A binder for the bacterial DUF1737 domain-containing protein faced a mixed chemical problem. The site combined greasy helix and strand side chains, charged groups, and glycine-containing loops that offered mostly bare backbone. The binder was a nanobody, with three loops (CDR1 to CDR3) on a framework.

Target sequence: MSTRVSFATIQTTLPGGDEDHYRLSQKVAERDQQLHDYGRHGYRLANTVTVAGTEFVTVIDTLTKEDD

Starting nanobody: QVQLVESGGGLVQAGDSLRLACAASGITDSIIFQGWFRQAPGKEREYIARIFAKNGSTYYADSVKGRYTISRDNAKNTAYLQMNSLKPEDTANYYCAALILSYSGGSVPIGFYWGQGTQVTVSS

A model of the two together, with the target as the first chain:
């Protein structure tokens, strides 16, 4: 029997021109919370990439879970 | 362990130039951005410039725009701040900062890191 795998993606947008560290910290904490939640449901982080724009960087996390 | 080490500070005359360097060590290839803050005596910390590691996009505060240039050597994980036409009001302790993805055993936490600072003093 082959193992089935489920995938999930988390996308986090990080501001790079914000004078206030508060918003950056909020976005990092939101990502941490999402990673924790997926971890409680059996997912593990498989890959993380960043995509840079002019004013923002987007962090894309790919998570996997082995089913049954 | 991630470490940021600033260098290049010193005492100069108004109108002079200085180049600060911020070397990042103890990391993998995943700096999101490096930047510079400064704090003058009795004043709040000021965010002055940053550069995205991946595409080189820059930001400058209005107070330094046109006089300061940030750049990065990707191979060395080092950011540089070229400061031209320095004024006495640029006198401050300059801190390097970086936002970093840290790879750790199936986790990729994001952290904000600071250097110890380097003093720049501009006399009239």
């Amino acid at each position: 029997m082959s193992t089935r795998v489920s995938f999930a993606t988390i996308q986090t947008t990080l501001p790079g021109g914000d004078e206030d560290h508060y918003r950056l910290s909020q976005k990092v904490a939101e990502r941490d919370q999402q990673l924790h939640d997926y971890g409680r449901h059996g997912y593990r982080l498989a890959n993380t990439v960043t995509v840079a724009g002019t004013e923002f960087v987007t962090v894309i996390d790919t998570l996997t879970k082995e089913d049954d | 362990q991630v470490q940021l080490v600033e260098s290049g500070g010193g005492l100069v005359q108004a109108g002079d130039s200085l180049r600060l360097a911020c070397a990042a060590s103890g990391i993998t290839d995943s700096i999101i951005f490096q930047g510079w803050f400064r704090q003058a005596p009795g004043k709040e910390r000021e965010y002055i410039a940053r550069i995205f590691a991946k595409n080189g996009s820059t930001y400058y505060a209005d107070s330094v725009k046109g006089r300061y240039t940030i750049s990065r050597d990707n191979a060395k994980n080092t950011a540089y701040l070229q400061m031209n036409s320095l004024k006495p009001e640029d006198t401050a302790n300059y801190y390097c900062a970086a936002l970093i993805l840290s790879y750790s055993g199936g986790s990729v936490p994001i952290g904000f890191y600071w250097g110890q600072g380097t003093q720049v003093t501009v006399s009239s």

Residues are numbered sequentially along each chain, with no antibody scheme. All structures and binding effects were model predictions, and experiments might show something different. Each design was made from, and compared with, the running best, initially the starting nanobody.

## Design 1: Positions 52, 110 and 112

Mutating Phe52 to Tyr in CDR2, with Ile110 to Val and Phe112 to Leu in CDR3, was expected to reduce affinity greatly. Phe52 had lain against target Gly16, Gly53, Glu55, Phe56 and Val57. Ile110 had touched target Val28, Arg31 and Val59, and Phe112 target His21 and Leu24. No reliable complex emerged, so the added hydroxyl and the two smaller side chains could not be judged separately.

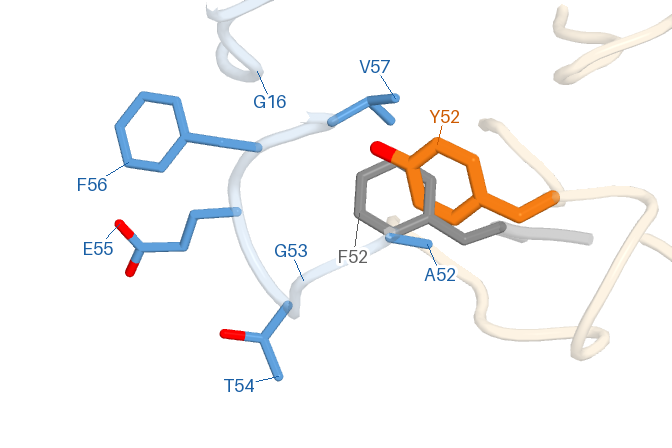
Phe52 to Tyr near target Gly16, Phe56 and Val57, with the old side chain gray, the new one orange and target residues blue. Only one of the repeated predictions is pictured each time, with dashes for its possible hydrogen bonds; the discussion ignores those that don't recur across predictions.

## Design 2: Position 109

Pro109 to Arg, in CDR3, made binding far less likely, by the model. The proline had only grazed target Arg31, and the mutant could not be placed with confidence. So slight a contact did not explain the loss.

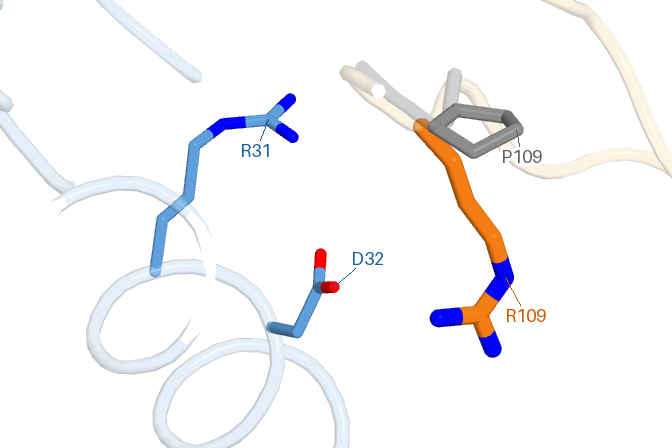
Pro109 to Arg beside target Arg31 and Asp32.

## Design 3: Position 103

Tyr103 to Ser, also in CDR3, was predicted to be very harmful. The ring had made only marginal contact with target Thr48, yet the binding geometry became uncertain without it. Perhaps its bulk helped support the loop.

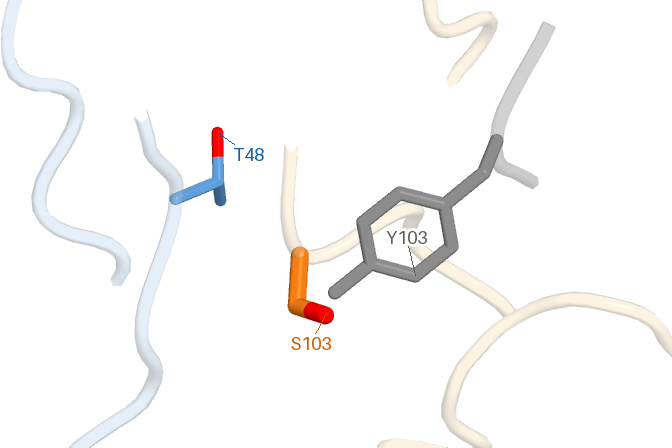
Tyr103 to Ser near target Thr48, overlaid on the earlier design's pose.

## Design 4: Position 59

Changing Tyr59 to Lys in CDR2 was expected to enhance affinity. The tyrosine had rested on target Gly17, whereas lysine lay against target Asp18 and formed a salt bridge with it. Binder Phe33 gained contact with target Gly16, while binder Tyr47 lost its hydrogen bond to that glycine's backbone. Pairing opposite charges probably outweighed the loss, and this design became the running best.

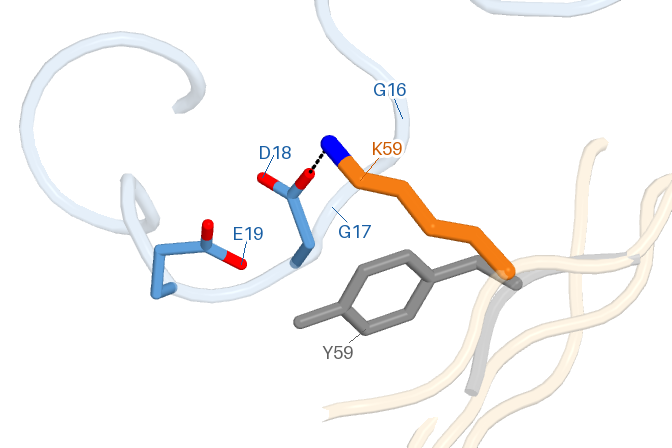
Tyr59 to Lys beside target Gly17, Asp18 and Glu19.

## Design 5: Positions 52 and 106

With Phe52 to Val and, in CDR3, Gly106 to Ser, the nanobody was much less likely to bind, by the model. Its position on the target was unresolved. Valine probably could not cover the five target residues the ring had touched, although replacing a flexible glycine that brushed target Leu45 may also have mattered.

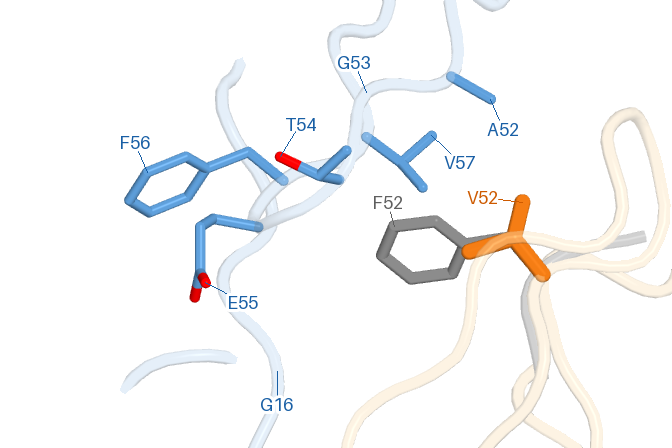
Phe52 to Val near target Gly16, Phe56 and Val57.

## Design 6: Positions 57, 59 and 110

Ser57 to Tyr in CDR2, Lys59 to Val and Ile110 to Leu were together predicted to be strongly harmful. Ser57 had hydrogen-bonded to the backbone of target Thr54, and Lys59 had paired with target Asp18. Ile110 had fitted against target Val28, Arg31 and Val59. No dependable structure resulted, leaving added bulk, lost charge and altered branching all as possible causes.

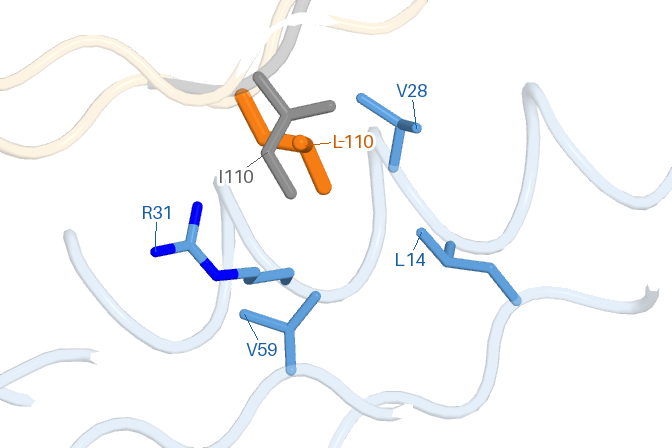
Ile110 to Leu among target Leu14, Val28, Arg31 and Val59.

## Design 7: Position 54

Lys54 to His, in CDR2, was expected to reduce affinity. Lysine had hydrogen-bonded to the backbone of target Thr50, while the shorter histidine rested on target Ala52 instead. Binder Asn55 lost its packing on that alanine, and Phe33 left target Gly16, though Lys59 gained target Gly17. Position 54 apparently benefited from a long hydrogen-bond donor.

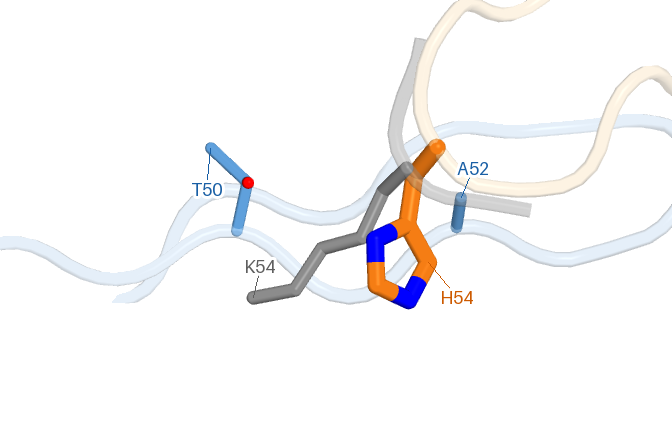
Lys54 to His near target Thr50 and Ala52.

## Design 8: Positions 54 and 108

A large drop in affinity was predicted for Lys54 to Val with Val108 to Gln in CDR3. Valine's side chain could not replace the hydrogen bond to target Thr50. Val108 had packed against target Leu45 and Thr48, its backbone bonding to target Arg31. The model found no convincing arrangement, and either mutation could have been responsible.

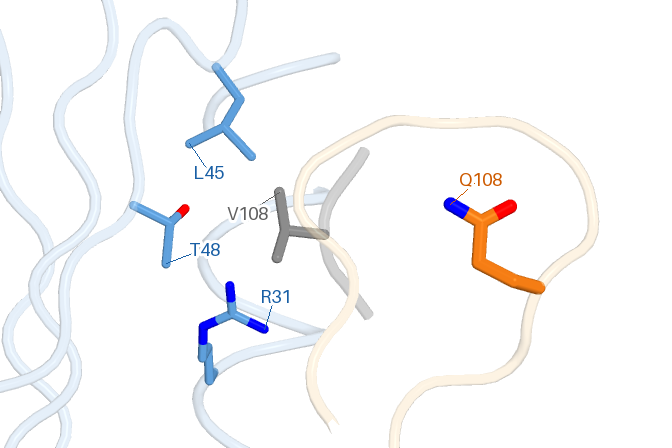
Val108 to Gln near target Arg31, Leu45 and Thr48, overlaid on the earlier design's pose.

## Design 9: Positions 30, 54 and 59

Combining Ser30 to Thr in CDR1, Lys54 to Gly and Lys59 to Tyr made binding far less likely, by the model. Ser30 had no consistent target contact, but the lysines had engaged target Thr50 and Asp18. Removing both polar links plausibly explained why no trustworthy complex formed.

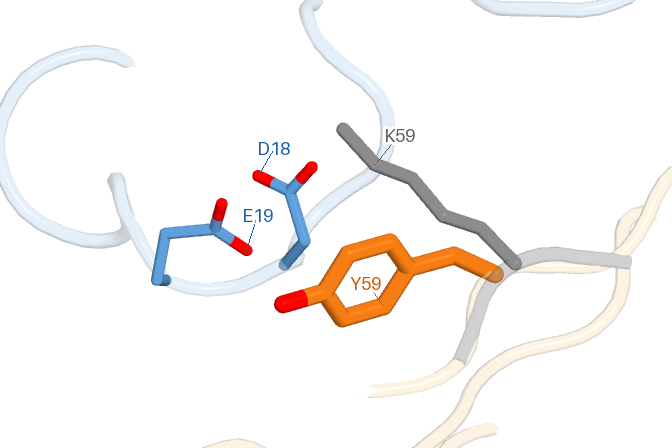
Lys59 to Tyr near target Asp18 and Glu19, overlaid on the earlier design's pose.

## Design 10: Position 52

Phe52 to Trp was predicted to be very harmful. Phenylalanine had nestled between target Gly16 and the stretch from Gly53 to Val57, but the tryptophan mutant had no well-defined placement. Aromatic character was apparently insufficient, and the larger ring may not have fitted.

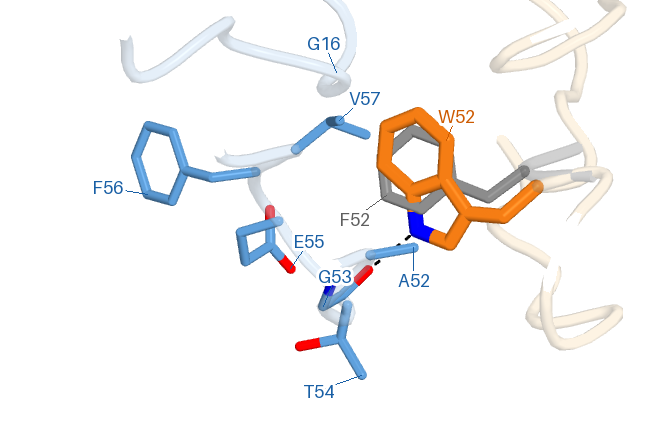
Phe52 to Trp near target Gly16, Gly53, Phe56 and Val57.

## Design 11: Positions 108 and 109

Val108 to Ser with Pro109 to Arg was expected to enhance affinity. Serine hydrogen-bonded to target Arg31, replacing valine's backbone bond and giving up its packing on target Leu45 and Thr48. Binder Tyr103 now packed on that threonine. Arg109, like the proline, only skimmed target Arg31.

The same arginine had been predicted to be very harmful in the starting nanobody, so its effect seemed to depend on context, which now included Ser108 and Lys59. Both mutations entered the running best.

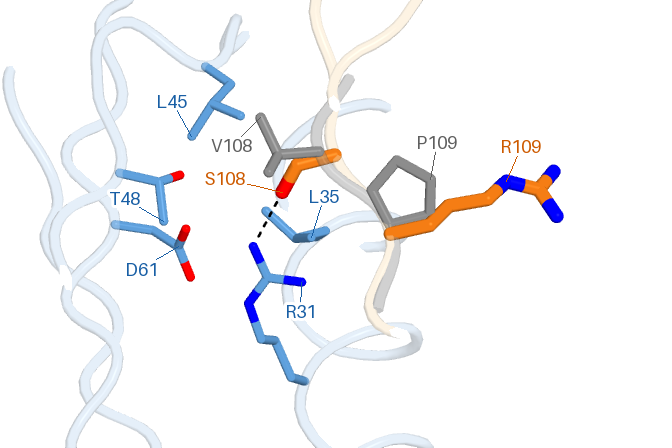
Val108 to Ser and Pro109 to Arg near target Arg31, Leu45 and Thr48.

## Design 12: Positions 99, 101 and 103

Three CDR3 mutations, Leu99 to Lys, Leu101 to Ile and Tyr103 to Trp, were expected to reduce affinity sharply. Leu99 had touched target Leu24. The other two had packed on target Thr48, with Tyr103 also bonding to its backbone. The complex became uncertain, perhaps because a charge faced a leucine, or because the reshaped side chains crowded the strand.

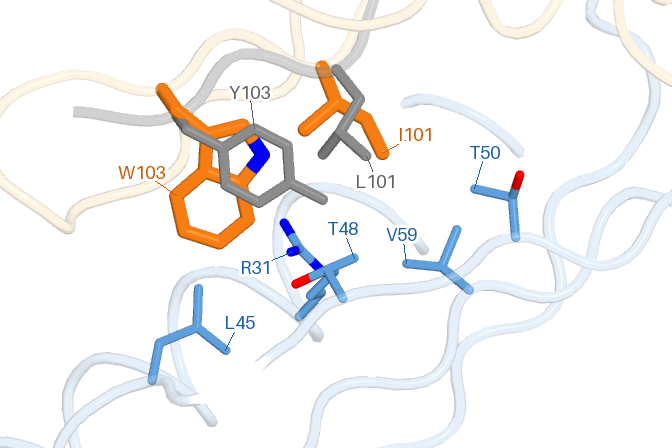
Tyr103 to Trp and Leu101 to Ile near target Leu45, Thr48 and Thr50, overlaid on the earlier design's pose.

## Design 13: Position 101

Leu101 to Lys left the nanobody much less likely to bind, by the model. Lysine kept the packing on target Thr48 and even added a hydrogen bond to its backbone. Elsewhere, binder Asn55 lost its packing on target Ala52 and its bond to target Gly53, Phe52 traded target Glu55 for Ala52, and Ile32 gained target Thr50. The new bond may not have repaid the disturbance to CDR2 or the cost of partly burying a charge.

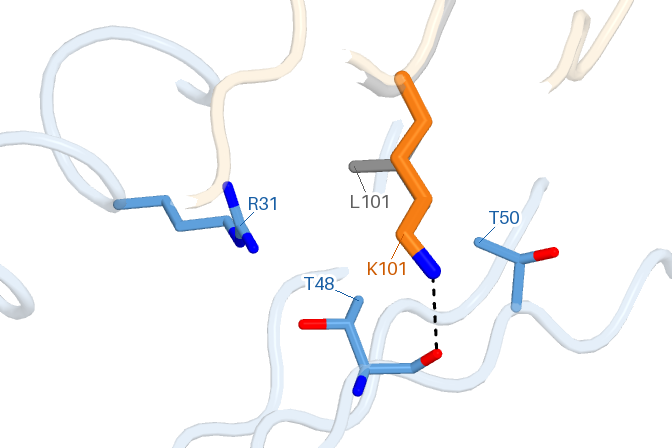
Leu101 to Lys near target Arg31, Thr48 and Thr50.

## Design 14: Positions 32, 33 and 100

Ile32 to Leu and Phe33 to Tyr in CDR1, with Ile100 to Val in CDR3, were predicted to be helpful. Leu32 kept target Val57 and also reached target Thr50. Tyr33 preserved the packing on target Gly16 and Gly17 and added a hydrogen bond to the Gly17 backbone, which suited a loop with such exposed peptide groups. Position 100 made no steady contact before or after.

Binder Ile110 gained target Leu14, while Ser57 lost packing on target Thr54 and Tyr103 left target Thr48. No mutation could be credited alone, and all three joined the running best.

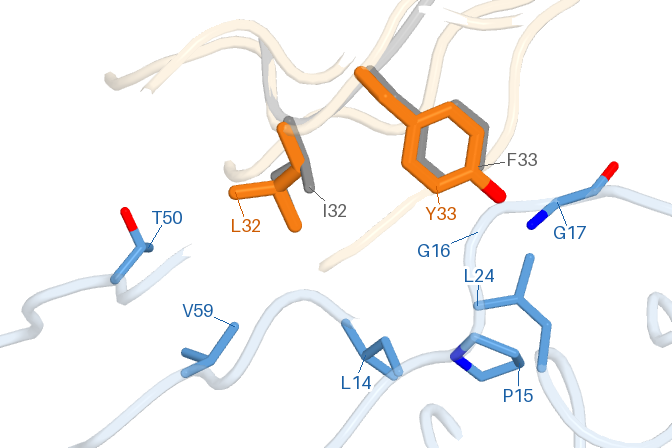
Phe33 to Tyr and Ile32 to Leu near target Gly16, Gly17 and Thr50.

## Design 15: Positions 59 and 112

Lys59 to Leu with Phe112 to Leu was expected to reduce affinity greatly. Lys59 had by then formed salt bridges with both target Asp18 and Glu55, whereas leucine merely brushed target Gly17. Leu112 lost the ring's contact with target Leu24. Binder Tyr103 regained target Thr48, apparently too little to offset losses at two sites.

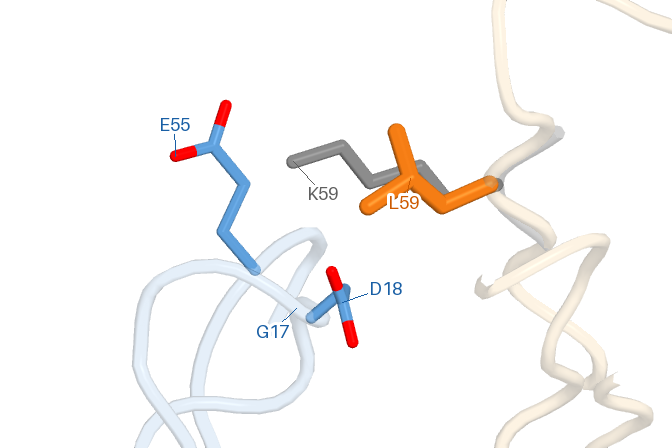
Lys59 to Leu near target Gly17, Asp18 and Glu55.

## Design 16: Position 52

Phe52 to Pro was predicted to be severely harmful. The ring had touched six target residues, now including Ala52, while proline held none consistently. Binder Arg50 and Lys54 lost their bonds to the backbones of target Thr54 and Thr50, and Asn55 slipped off target Ala52, although Tyr33 gained target Val57. The phenylalanine probably both filled the site and positioned its neighbors.

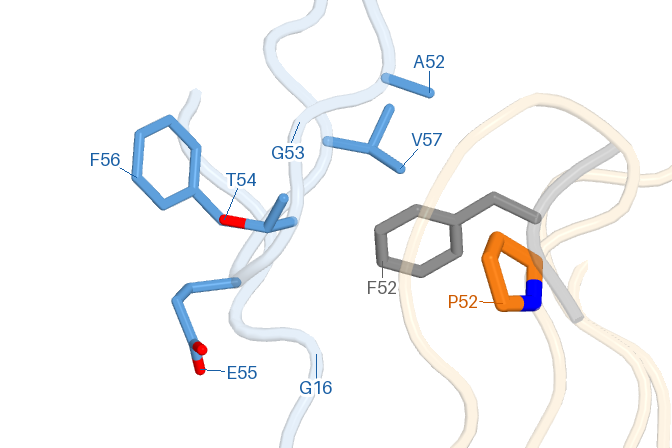
Phe52 to Pro near target Gly16, Ala52, Phe56 and Val57.

## What the predictions favored

Design 14 was the best overall, with a confidently modelled interface and a far better predicted likelihood of binding than the start. It carried Leu32, Tyr33, Lys59, Val100, Ser108 and Arg109.

Final nanobody: QVQLVESGGGLVQAGDSLRLACAASGITDSILYQGWFRQAPGKEREYIARIFAKNGSTKYADSVKGRYTISRDNAKNTAYLQMNSLKPEDTANYYCAALVLSYSGGSSRIGFYWGQGTQVTVSS

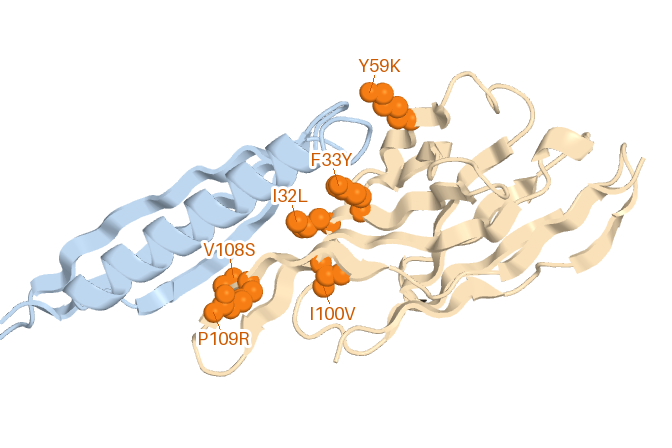
The final complex, with the target pale blue, the binder pale orange and side chains that differ from the start as orange spheres.

The predictions favored phenylalanine at binder position 52, between the target's glycine-containing loops, and lysine at 59, facing target Asp18 and Glu55. Around these, they favored hydrogen bonds to target backbone from Tyr33, Arg50, Lys54, Asn55 and Ser57. Hydrophobic side chains at binder positions 32, 99, 110 and 112 covered target Val57, Leu24, Leu14 and Val28. Tyr103 lay against target Leu45, and a small polar residue at 108, accompanied by Arg109, suited target Arg31.

The predictions argued against resizing Phe52, removing either CDR2 lysine, shrinking Tyr103 to serine, placing lysine at 101, or introducing Arg109 on its own into the starting loop.